The target is a MobA-like NTP transferase domain-containing protein from Coprothermobacter, possibly just one domain of it. The binding site combines a largely hydrophobic strand with neighbouring loops and helices. The binder is a nanobody, numbered sequentially along its chain rather than by an antibody scheme. Every structure and change in binding here is a computed prediction, unconfirmed by measurement.

Target sequence: MASSTAVVILCGGVSRRLGVSKALLQVKGKPLFKVVEENLSPLGLPVYLVSKVPFESGEIPLILDIFEADTPLAGVLTALSTLQYQNYLFTAVDMPVLPKEAVVPLLEYHCEHESSVFYSINGFLQPFPSLVQSSVVNHILTCYQHRFYKLTEVFSSIPHVLLPFMGDPNVFLNVNTWKDWEGFNSSAPNYCPMHEHFA

Starting nanobody: QVQLQESGGGLVQAGGSLRLSCAASGNINDDWTVGWYRQAPGKEREFVAGINDLGTGYADSVKGRFTISRDNAKNTVYLQMNSLKPEDTAVYYCAAQRKGSTPIYWGQGTQVTVSS

## Design 1: Asp30Asn

The binder's Asp30, in CDR1, has no steady contact with the target. Is Asp30Asn bad news for binding?

No, the prediction is good news, and this becomes the running best. Asn30 makes no steady contact either, though the binder's Lys63 now packs against its salt-bridge partner, the target's Glu68. Any benefit of removing the negative charge is probably indirect.

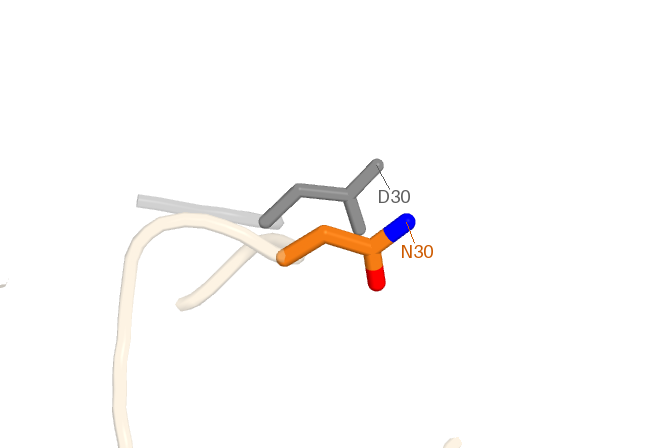
Asp30Asn, with the old side chain gray and the new one orange; target residues are blue in close-ups, but none is near enough here. In every panel, a dashed line is a polar contact in that particular model; the description keeps to bonds found in a majority of the models.

## Design 2: Tyr58His

The binder's Tyr58, in CDR2, only grazes the target's Glu68. Would Tyr58His strengthen the grip?

Yes, predicted binding strengthens, and His58 is carried forward. The smaller ring grazes Glu68 too, so the contacts do not explain the gain.

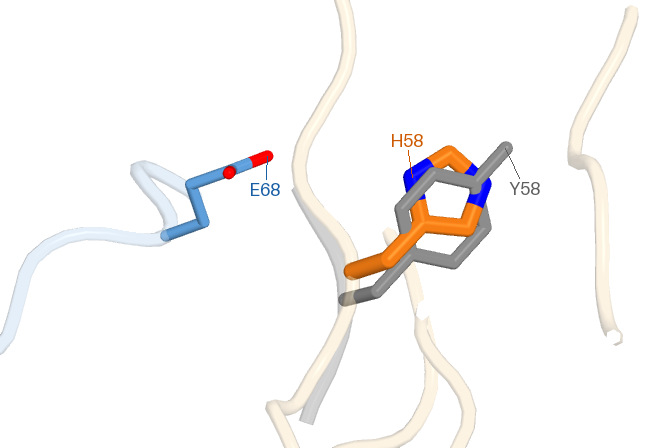
Tyr58His beside the target's Glu68.

## Design 3: Thr33Asn

The binder's Thr33, in CDR1, rests against the target's Ile66. Could Thr33Asn weaken the interaction?

Yes, it is predicted to weaken it greatly. Asn33 still meets Ile66 and adds a hydrogen bond to the target's Thr82. Elsewhere, new packing appears, but the binder's Asp60 comes near the target's Asp70. That repulsion, or a more polar group against isoleucine, may outweigh the gains.

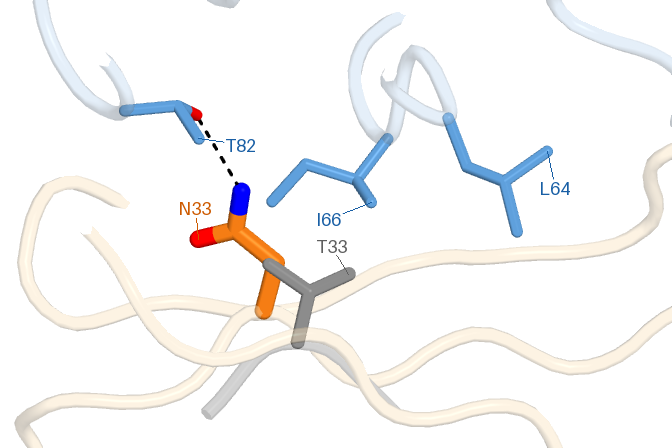
Thr33Asn with the target's Leu64, Ile66 and Thr82.

## Design 4: Leu54His

The binder's Leu54, in CDR2, packs against the target's Phe67 and Leu141. Does Leu54His undermine what the running best does well?

Yes, severely, according to the prediction. The binder can no longer be placed reliably on the target. A polar ring probably suits this greasy patch less well than leucine.

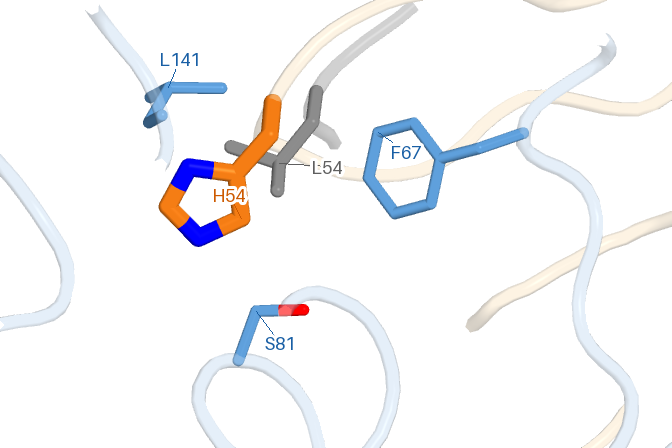
Leu54His with the target's Phe67, Ser81 and Leu141.

## Design 5: Gln97Val

The binder's Gln97, in CDR3, hydrogen-bonds to the backbone of the target's Leu62 and Leu64 and lies against Ile63. Does binding rise after Gln97Val?

No, predicted binding falls sharply, and no dependable complex emerges. Valine's short side chain cannot form hydrogen bonds, which likely releases the hold on the strand.

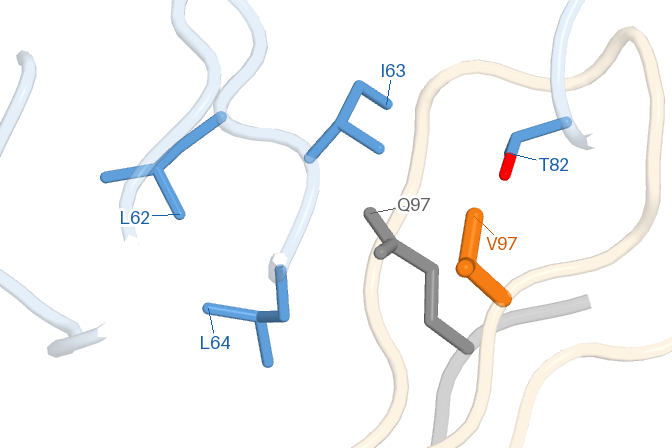
Gln97Val with the target's Leu62, Ile63, Leu64 and Thr82.

## Design 6: Thr102Ile

The binder's Thr102, in CDR3, sits against the target's Tyr48 and Pro61. After Thr102Ile, does the binder attach better than before?

No, it is expected to attach far less well, and its placement becomes uncertain. Although these neighbours seem to invite a hydrophobic residue, isoleucine may be too large, or threonine's hydroxyl may support the loop.

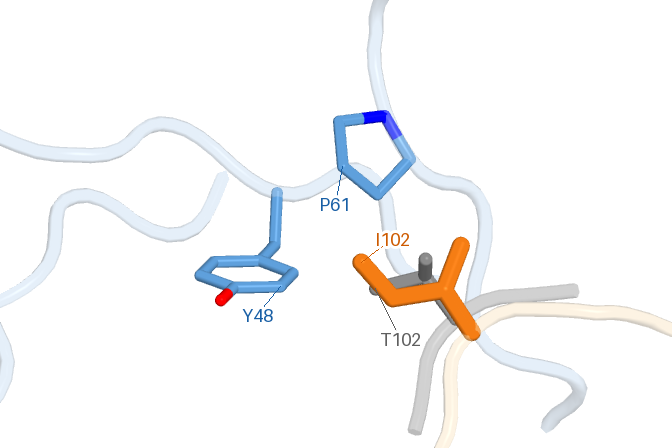
Thr102Ile with the target's Tyr48 and Pro61.

## Design 7: Lys99Ser

The binder's Lys99, in CDR3, leans on the target's Thr82. Does Lys99Ser spell trouble for binding?

Yes, the prediction is serious trouble, with no trustworthy arrangement of the two proteins. Serine lacks both lysine's reach and its positive charge, and either could matter.

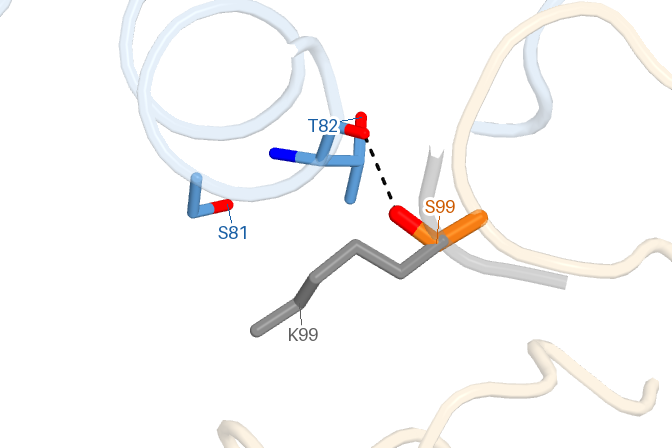
Lys99Ser with the target's Ser81 and Thr82.

## Design 8: Gly50Ser

The binder's Gly50, in CDR2, just brushes the target's Ile66. Would Gly50Ser tighten the hold?

No, the predicted hold is much weaker, and the binding geometry is unresolved. Glycine may leave room for Ile66 that even a small side chain takes away.

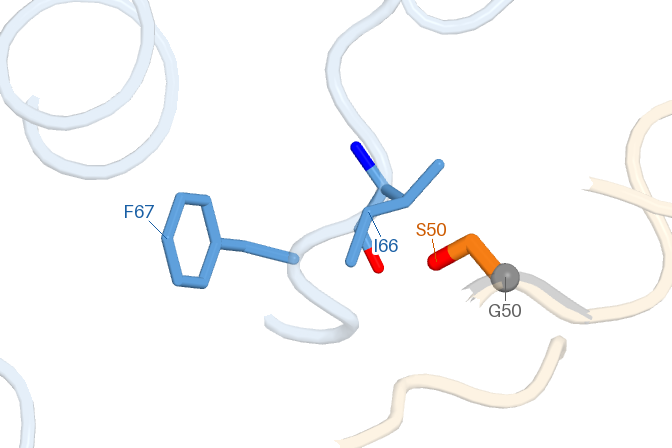
Gly50Ser laid onto the earlier design's pose, with the target's Ile66 and Phe67.

## Design 9: Asn52Leu

The binder's Asn52, in CDR2, also packs against the target's Ile66. Could Asn52Leu weaken the interaction?

Yes, it is predicted to become far weaker, with no convincing bound position. Leucine looks like a natural partner for isoleucine, but asparagine's flat, polar amide may fit better or help shape CDR2.

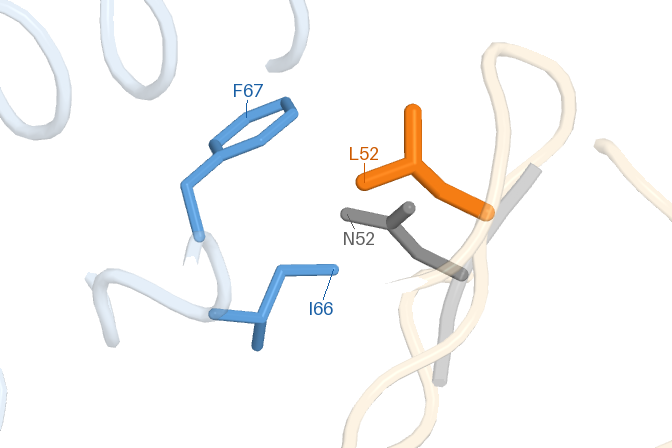
Asn52Leu with the target's Ile66 and Phe67.

## Design 10: Gly100Tyr

The binder's Gly100, in CDR3, forms a backbone-to-backbone hydrogen bond with the target's Thr82. Does Gly100Tyr undercut the running best?

No, it is predicted to build on it, and becomes the new running best. Tyr100 keeps the hydrogen bond and lays its side chain against the target's Thr82, Leu83 and Gln84. The binder's Phe47 also gains packing with the target's Lys52, as does the binder's Gln97 with the target's Leu64. The ring likely covers unused surface while preserving the backbone anchor.

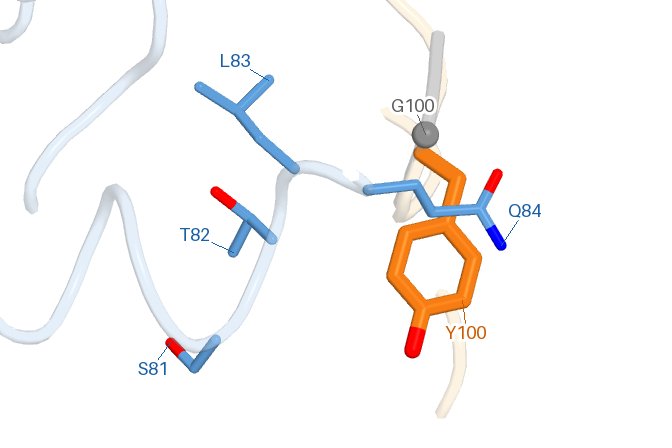
Gly100Tyr with the target's Ser81, Thr82, Leu83 and Gln84.

## Design 11: Asn52Leu

With Tyr100 in place, the binder's Asn52 still rests on the target's Ile66. Does binding rise after Asn52Leu in this setting?

No, computed binding falls steeply. This time the complex can be modelled, and Leu52 meets the target's Ile66 and Phe67. However, the binder's Phe47, Lys63 and Gln97 lose their packing with the target's Lys52, Glu68 and Leu64, respectively. Accommodating leucine may shift the wider interface.

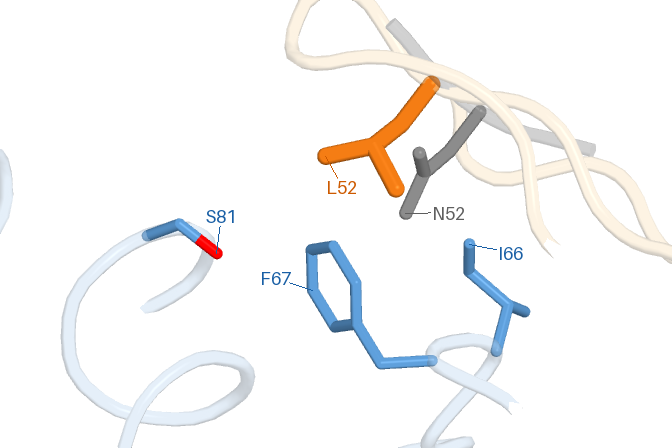
Asn52Leu with the target's Ile66, Phe67 and Ser81.

## Design 12: Gly50Ser

In the running best, the binder's Gly50 still skims the target's Ile66. Does the binder attach better when Gly50Ser joins Tyr100?

No, predicted attachment is much poorer, again without a reliable placement. The added packing in CDR3 apparently cannot make up for a side chain here.

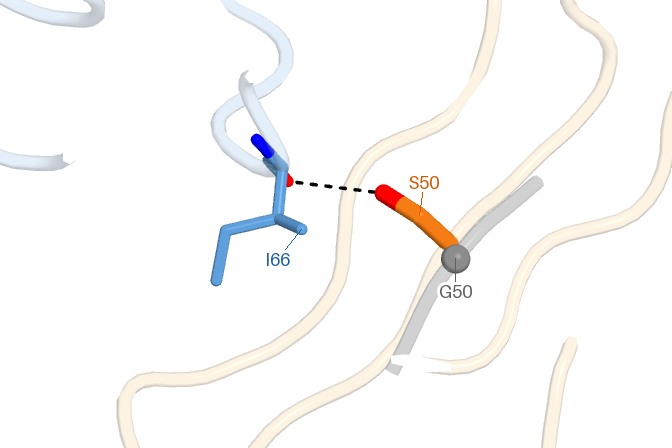
Gly50Ser beside the target's Ile66.

## Design 13: Ser101Gly

The binder's Ser101, in CDR3, makes only glancing contact with the target's Ile63. Is Ser101Gly bad news for binding?

Yes, the prediction is very bad news. Gly101 still grazes Ile63, but the binder's Arg45, Phe47 and Leu54 lose their packing with the target's Pro54, Lys52 and Leu141, respectively. A more flexible CDR3 may alter how the whole nanobody sits.

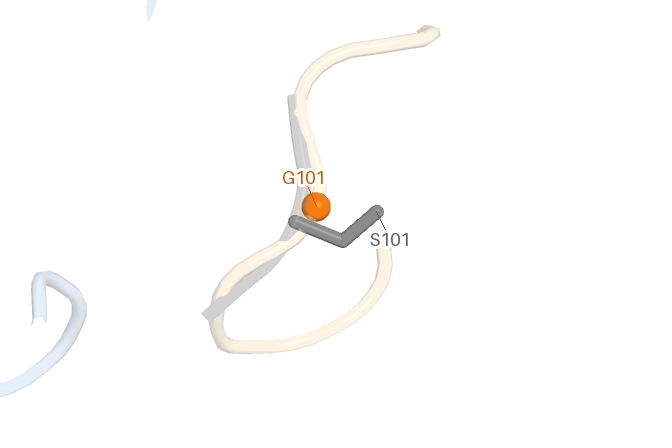
Ser101Gly, with no target residue near enough to draw.

## Design 14: Gly50Leu

The binder's Gly50 offers no side chain to the nearby target Ile66. Would Gly50Leu strengthen the grip?

No, the predicted grip weakens greatly, and no credible complex is found. With both polar serine and hydrophobic leucine faring poorly, lack of space is the likeliest explanation.

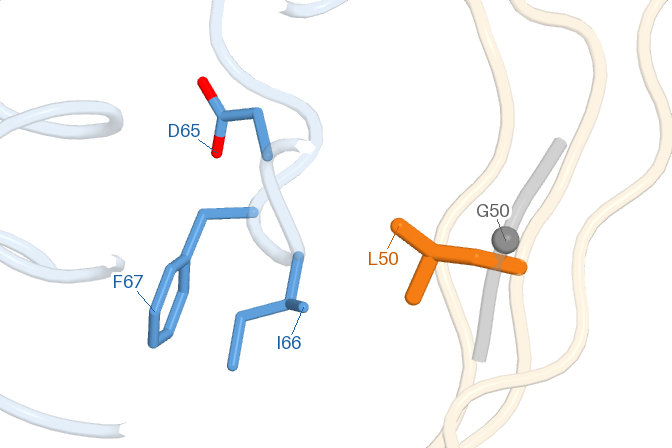
Gly50Leu with the target's Asp65, Ile66 and Phe67.

## Design 15: Gln97Met

The binder's Gln97 now packs against the target's Ile63 and Leu64 while bonding to the backbone of Leu62 and Leu64. Could Gln97Met weaken the interaction?

Yes, it should weaken it drastically, and the modelled placement is unreliable. Methionine has roughly glutamine's length but, like valine, lacks its amide. This points to the hydrogen bonds as the important feature.

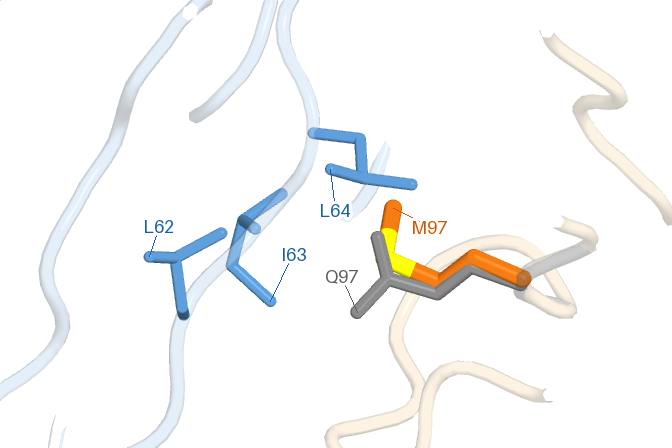
Gln97Met laid onto the earlier design's pose, with the target's Leu62, Ile63 and Leu64.

## Design 16: Lys99Leu

Beside Tyr100, the binder's Lys99 only lightly touches the target's Ser81 and Thr82. Does Lys99Leu undermine the running best?

Yes, predicted binding suffers heavily. Leu99 packs against Thr82, but the binder's Phe47 and Leu54 lose their packing with the target's Lys52 and Leu141. Since serine also fared poorly, lysine's charge or long, flexible chain may matter more than its direct contacts.

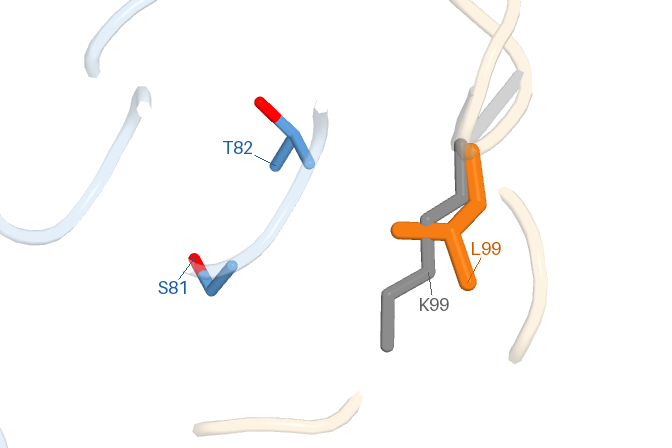
Lys99Leu with the target's Ser81 and Thr82.

## What this target wants

The overall best is design 10, carrying Asp30Asn, Tyr58His and Gly100Tyr. Its interface is modelled with confidence, and its predicted binding is far better than the starting nanobody's.

Final nanobody: QVQLQESGGGLVQAGGSLRLSCAASGNINNDWTVGWYRQAPGKEREFVAGINDLGTGHADSVKGRFTISRDNAKNTVYLQMNSLKPEDTAVYYCAAQRKYSTPIYWGQGTQVTVSS

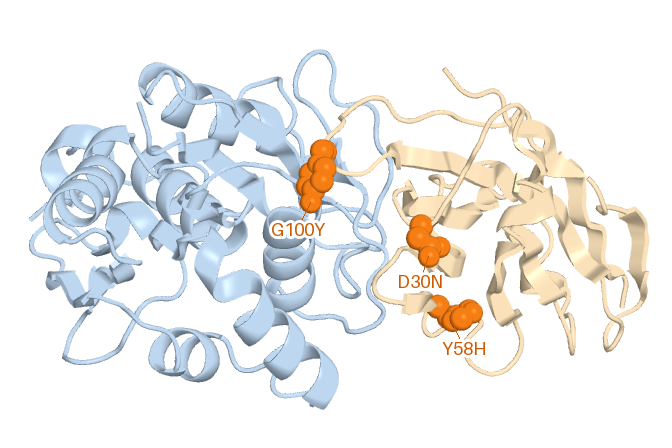
The final complex, with the target pale blue, the binder pale orange and the substituted side chains as orange spheres.

In CDR3, the predictions favor a glutamine at 97 to bond with the target's strand backbone, and a tyrosine at 100 to cover the target's Thr82 to Gln84. They also favor keeping the long, charged Lys99 and the small hydroxyl-bearing Ser101 and Thr102.

Around the target's Ile66, they favor compact binder residues: Thr33, Asn52 and, with no side chain at all, Gly50. The target's Phe67 and Leu141 suit the binder's hydrophobic Leu54. At the margins, the binder's Asn30 and His58 are preferred for unclear reasons.

Other contacts go untested by substitution. The binder's Tyr37, Arg45 and Trp106 surround the target's Pro54, the binder's Phe47 and Ile104 add hydrophobic packing, and its Lys63 pairs with the target's Glu68.

The predictions argue against crowding the target's Ile66, making its greasy patch face a polar ring, removing the binder's amide at 97 or loosening CDR3. A new contact looks worthwhile only when the rest of the interface survives it.